The binder covered a mixed surface on its target, a beta-lactamase hydrolase-like protein phosphatase-like domain-containing protein from a Nitrospinota bacterium. Strands and a helix formed a hydrophobic patch, bordered by loops offering charged side chains and exposed backbone.

Target sequence: MEYFELAENLVFGRQPGRKDMQTLADQGIRTLVNVRMADEEEPELPPDAEREAAHELGMNFVHIPVNAANISDELSGEIHQKLSEARKDGPVYVH

Starting 83-residue minibinder: MKEKEKKELLKEFEELMREFEPVLEKARKSKKKRVREKYNRIMNMVRIFEKLAEAGDASPEQIQRFKRYYKKQGFSIAREVLQ

Backbone model:
Amino acid sequence: MEYFELAENLVFGRQPGRKDMQTLADQGIRTLVNVRMADEEEPELPPDAEREAAHELGMNFVHIPVNAANISDELSGEIHQKLSEARKDGPVYVH
Amino acid sequence: MKEKEKKELLKEFEELMREFEPVLEKARKSKKKRVREKYNRIMNMVRIFEKLAEAGDASPEQIQRFKRYYKKQGFSIAREVLQ
């Protein structure tokens, strides 16, 4: 699975499908963070399905739906805080 | 790693964002939900990156990688909104 390092223990890439999630788990990803809106059209996996797949593979899952057009500095700071907390447990993949 | 190098890279990133601002504004206002979703994805990553850079968490190499990602996504969106 191709992804880019943003910082230590924090990578980003495209939305994972079912096979991609197995690959991310095999690569040592500890936490998946989904910041996409829940009403996104044609997702690779809907958020509920992604959560279930992550659990089956032993990864943590967090869904923080963000509308980037209306994001505040306070929300950006909250997201950063949550990512910092997850990074303490190991590599985080955000999409 | 020099503070000067980080500063110059972040300035270049800010200039790149200004260059794509009209394209991204069109994507934000697009009547196609798929295009608005592309806008949302790139801008969510920009917001995350900005907080990491403010905290000093991004190395010069990571800043360069994000600039490359942003530019690639900006051109992809430009092809969608200029057709």

The patch included target L6, L10, F12, I79 and L83, and one loop carried the acidic D39, E40 and E41. The binder faced them mainly with its second and third helices. All structures and outcomes were computed, not measured by experiment. Each trial changed the template, meaning the best binder so far, beginning with the starting design.

Trial 1 changed R to K at position 47 and L to M at position 52, both in helix 2. R47 had touched target I71, and L52 had rested against target L6, A7, L10 and H80. When these changes entered the binder, predicted affinity fell sharply, and they were discarded. K47 still met I71, but M52 reached only L6 and L10. Branched leucine may have fitted the patch better, although neither change was tested alone.

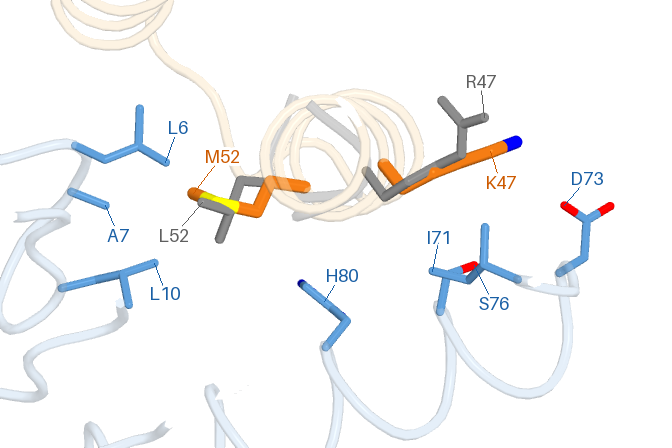
R to K at position 47 and L to M at position 52 near target L6, L10 and I71, with old side chains gray, new ones orange and target residues blue. Here and below, any dashes link polar atoms that lie close in one sampled model; only those that persist from model to model count as bonds in the text.

Trial 2 changed E to A at position 37 and R to K at position 41. In helix 2, E37 had touched target E40 and hydrogen-bonded to the E41 backbone, while binder R41 had leaned on target R36 and formed a salt bridge with E40. Checked in silico, the pair looked like a downgrade and was dropped. The hydrogen bond and salt bridge vanished, as did binder K33's contacts with target D39. K41 remained near positive R36, perhaps leaving that repulsion uncompensated.

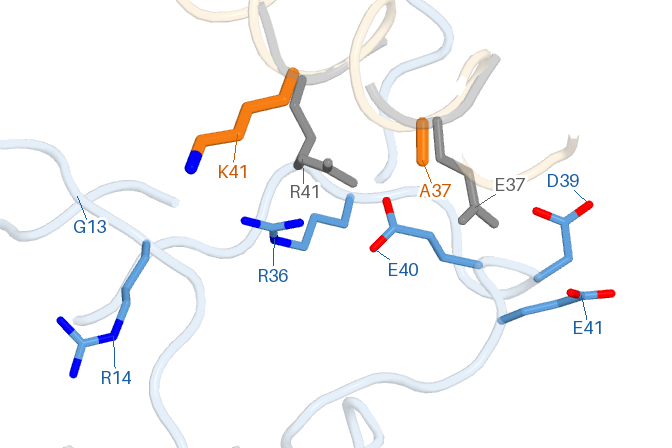
E to A at position 37 and R to K at position 41, near target R36, E40 and E41.

Trial 3 changed N to Q at position 40, where helix 2 had hydrogen-bonded to the backbone of target V66 and A68. The complex was predicted to be far looser than with the template, which was retained. Q40 touched A68 but made neither bond. The longer side chain may have crowded this target loop.

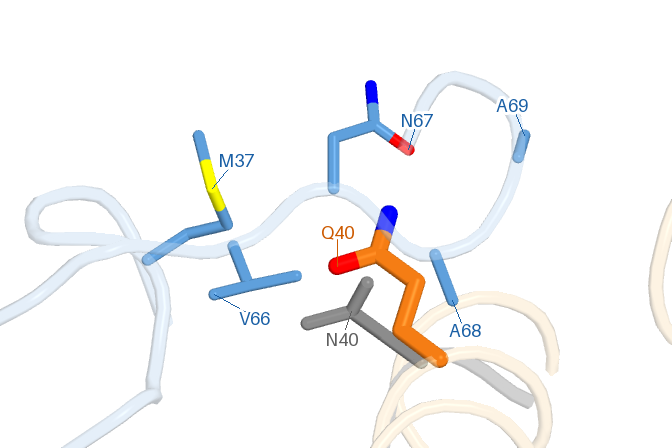
N to Q at position 40, near target V66, N67 and A68.

Trial 4 changed F to L at position 66, where helix 3 had pressed against target L6 and F12. Relative to the template, this made the modelled interaction much weaker, so phenylalanine stayed. L66 only grazed target F4, suggesting that the larger aromatic ring was needed to cover these hydrophobic strands.

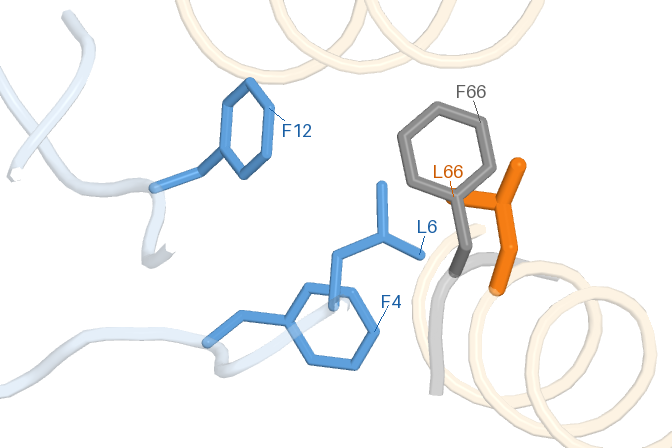
F to L at position 66, near target F4, L6 and F12.

Trial 5 changed K to R at position 33 and D to E at position 57. K33, in helix 2, had touched target E41 and held D39 by a salt bridge and backbone hydrogen bond; binder loop residue D57 had paired with target R87. The variant was predicted to rank alongside the template and was not adopted. Both salt bridges survived, as conserved charges would suggest, and E57 added a hydrogen bond to target H80.

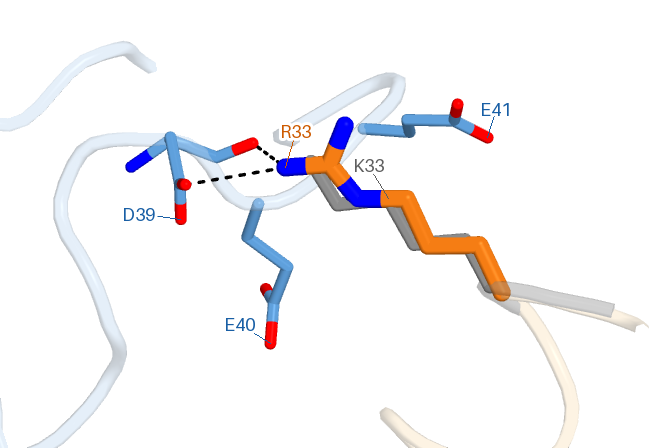
K to R at position 33, near target D39, E40 and E41.

Trial 6 changed K to N at position 51 and Q to H at position 62. K51, in helix 2, had formed a salt bridge with target D73 and touched S76 and H80; Q62, in helix 3, had lain along target E5, L6 and A7. Computed affinity turned out higher, and this variant became the template. N51 hydrogen-bonded to S76, and H62 to E5 and the L6 backbone. These bonds may have outweighed the lost salt bridge, though the two contributions could not be separated.

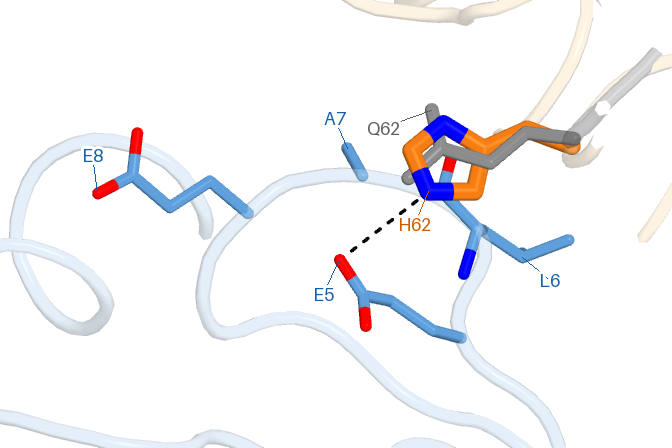
Q to H at position 62, near target E5, L6 and A7.

Trial 7 changed M to L at position 45, where helix 2 had met target F12. With leucine in place, predicted affinity held, and the template stood. L45 also met F12, so either hydrophobic side chain apparently served.

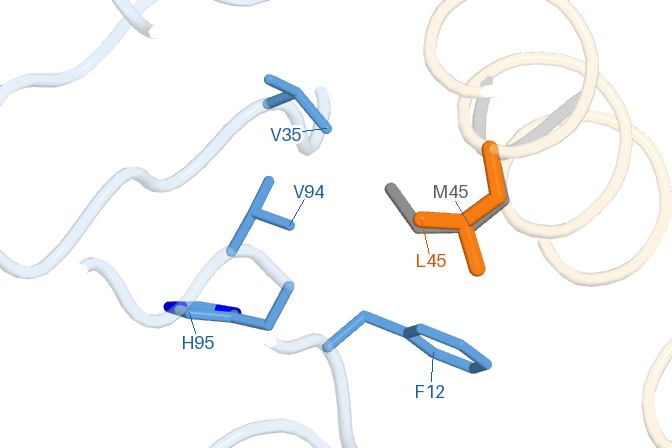
M to L at position 45, near target F12 and V35.

Trial 8 changed D to Y at position 57, the salt-bridge partner of target R87. In silico, this looked like a severe downgrade and was rejected. The variant could not be placed reliably on the target, leaving its contacts unknown. A bulky ring may have suited this polar site poorly.

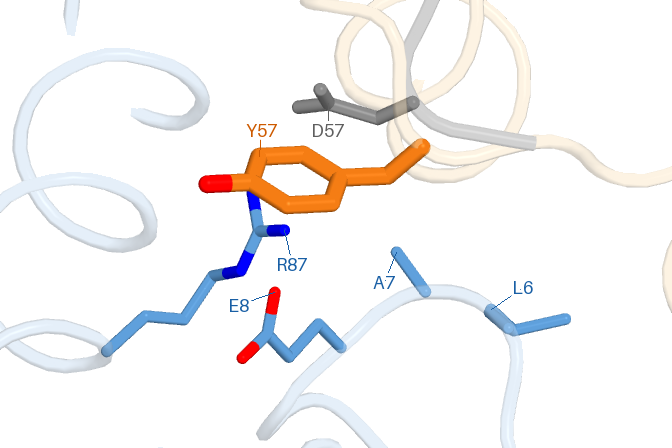
D to Y at position 57, laid onto the earlier design's pose near target E8 and R87.

Trial 9 changed N to L at position 44, where helix 2 had touched target V35 and V66 and hydrogen-bonded to their backbones. The modelled complex was about as tight as with the template, which was kept. L44 touched both valines without hydrogen bonds, while binder R47 gained a salt bridge to target D73. Hydrophobic contact and the new ion pair may have offset the loss.

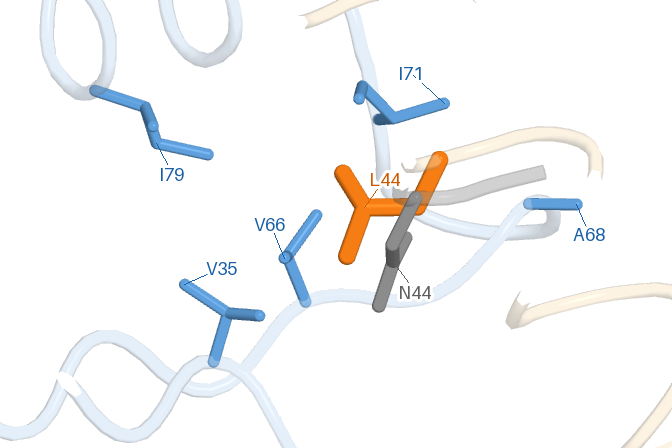
N to L at position 44, near target V35 and V66.

Trial 10 changed I to V at position 48, where helix 2 had sat against target I79 and L83. Compared with the template, the predicted interaction weakened, and isoleucine stayed. V48 kept L83 but lost I79, probably because, with one carbon fewer, it could not span both.

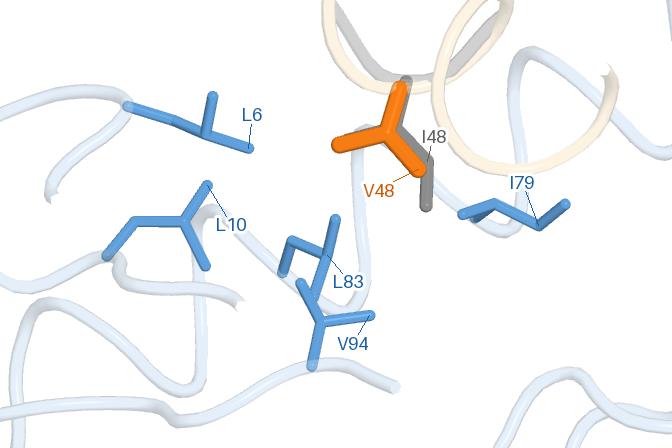
I to V at position 48, near target I79 and L83.

Trial 11 changed K to H at position 33, which had bonded to target D39 and touched E41. The binder's expected rank was level with the template's, and lysine was retained. H33 touched both residues without the salt bridge or hydrogen bond, suggesting that those bonds contributed little.

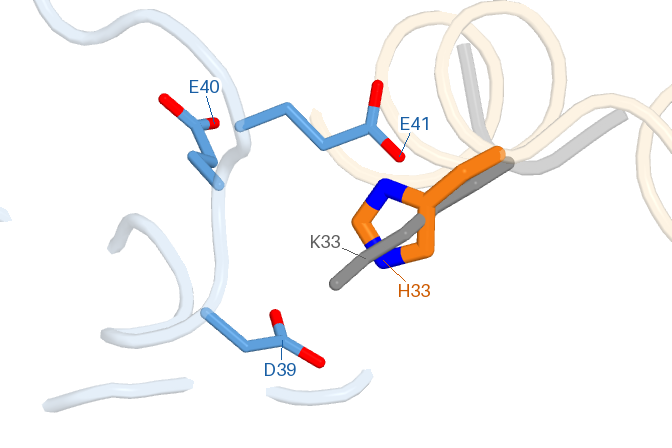
K to H at position 33, near target D39 and E41.

Trial 12 changed N to A at position 40, the hydrogen-bond partner of target V66 and A68. Predicted affinity came out higher, making this the template. A40 nestled against target N67, and binder R47 gained contact with target S72 and a salt bridge to D73, although binder N44 lost its backbone bonds. Since glutamine and alanine both gave up position 40's hydrogen bonds, size probably distinguished them, with the small, helix-favoring alanine letting the interface resettle.

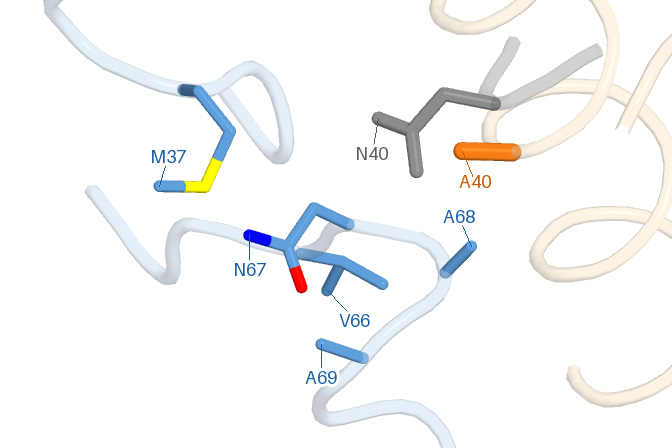
N to A at position 40, near target V66, N67 and A68.

Trial 13 changed K to R at position 32, a loop site without lasting target contact. On introducing arginine, computed affinity held steady, and the template remained. R32 likewise found no steady partner, which probably explained the indifference.

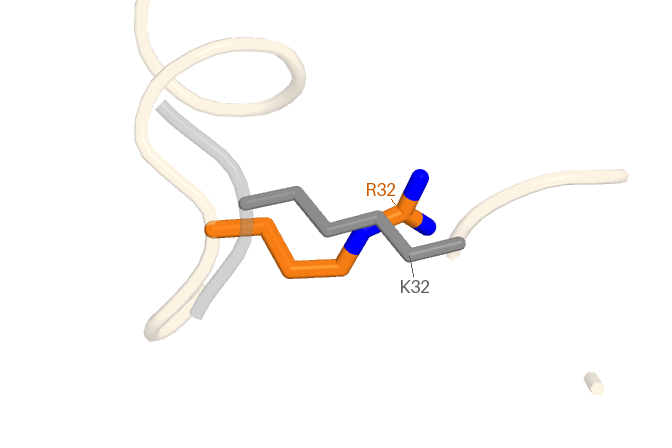
K to R at position 32, with no target residue close enough to draw.

Trial 14 changed F to E at position 75, a helix 3 site that had made no consistent target contact. Checked computationally, it looked like a wash and was set aside. E75 also stayed off the interface, where even a new charge apparently mattered little.

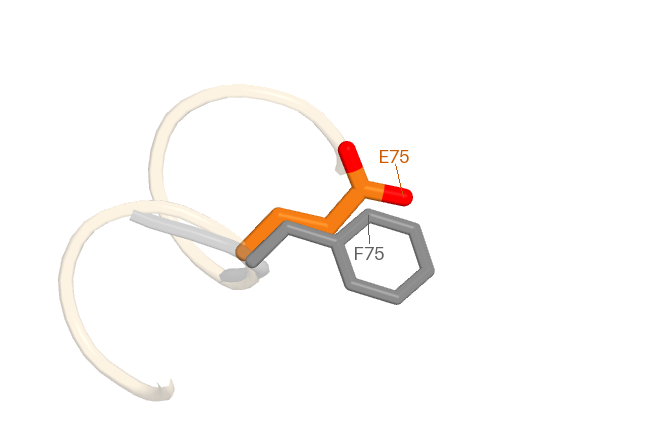
F to E at position 75, with no target residue within drawing range.

Trial 15 changed A to E at position 55 and D to Q at position 57. A55, in helix 2, had brushed target H80, and D57 had paired with target R87. The predicted complex was about as tight as before, so the template stood. E55 hydrogen-bonded to H80 and Q57 to R87, perhaps together replacing the salt bridge.

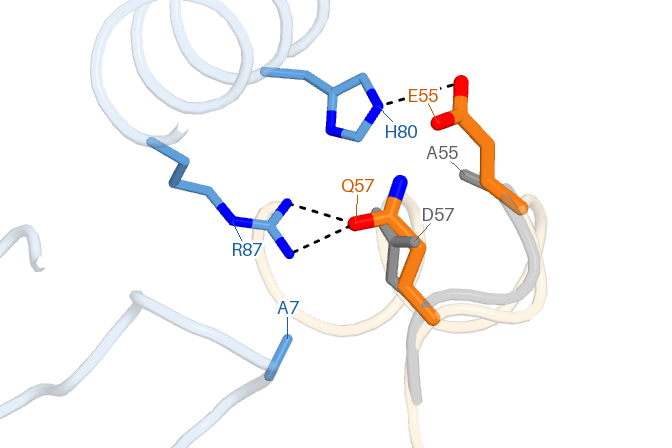
A to E at position 55 and D to Q at position 57, near target H80 and R87.

Trial 16 changed A to V at position 58 and R to A at position 65. Loop residue A58 had lacked steady target contact, and R65, in helix 3, had skimmed target F4 and E5. Relative to the template, the pair strengthened the predicted interaction and was carried forward. V58 just reached target L6, while A65 still skimmed F4 and E5. These faint contacts did not explain the gain, and neither change was isolated.

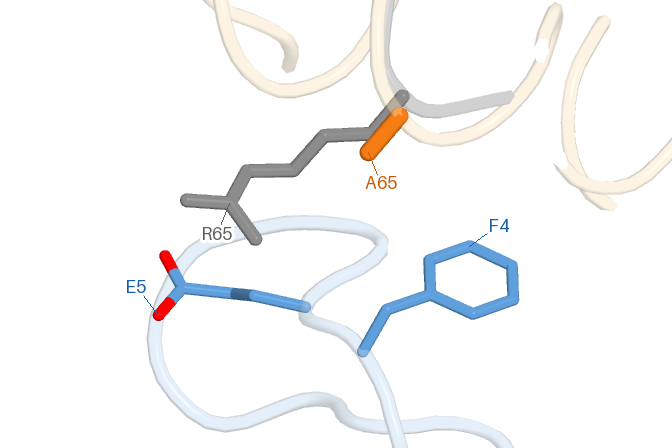
R to A at position 65, near target F4 and E5.

Trial 17 changed R to K at position 34, where helix 2 had lightly touched target E41. With lysine, the binder was predicted to rank beside the template, which was kept. K34 retained the positive charge and only grazed target E41 and E42, consistent with a peripheral role.

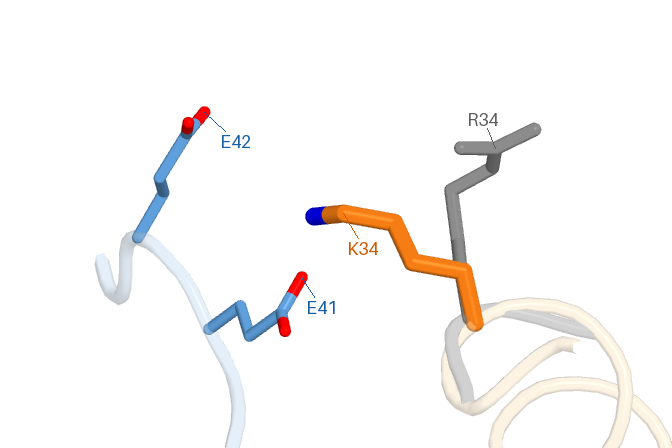
R to K at position 34, near target E41 and E42.

The best design came from trial 16 and differed from the start by carrying A40, N51, V58, H62 and A65. It was predicted to bind far better than the starting design, with a confidently modelled interface.

Final sequence: MKEKEKKELLKEFEELMREFEPVLEKARKSKKKRVREKYARIMNMVRIFENLAEAGDVSPEHIQAFKRYYKKQGFSIAREVLQ

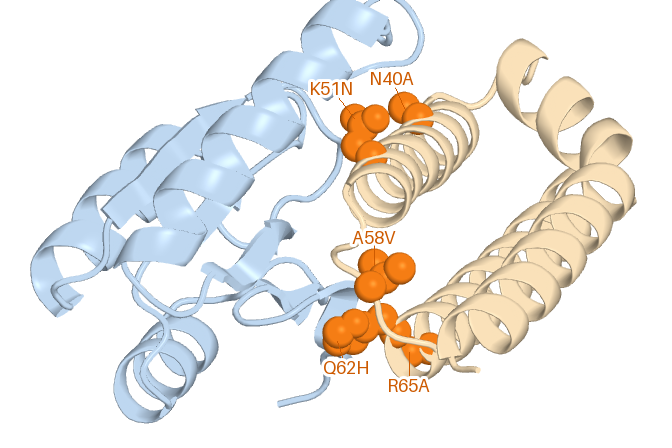
The final complex, with the target pale blue, the binder pale orange and side chains differing from the start as orange spheres.

The predictions favored substantial hydrophobic side chains over the target's patch: binder I48 against the target helix, aromatic F66 against its strands, and methionine or leucine at position 45 against target F12. Support for binder L52 came only from a paired change. Beside target N67, binder position 40 did best with a small side chain, whereas position 44 accepted asparagine or leucine.

Around this core, the predictions favored binder N51 and H62 together, hydrogen-bonding to target S76 and E5, and V58 with A65, for reasons unclear. They also favored retaining binder E37 and R41 as a pair by the acidic loop, and an acidic or amide side chain at position 57 facing target R87. The changes to avoid were shrinking positions 48 or 66, lengthening position 40 and placing tyrosine at position 57.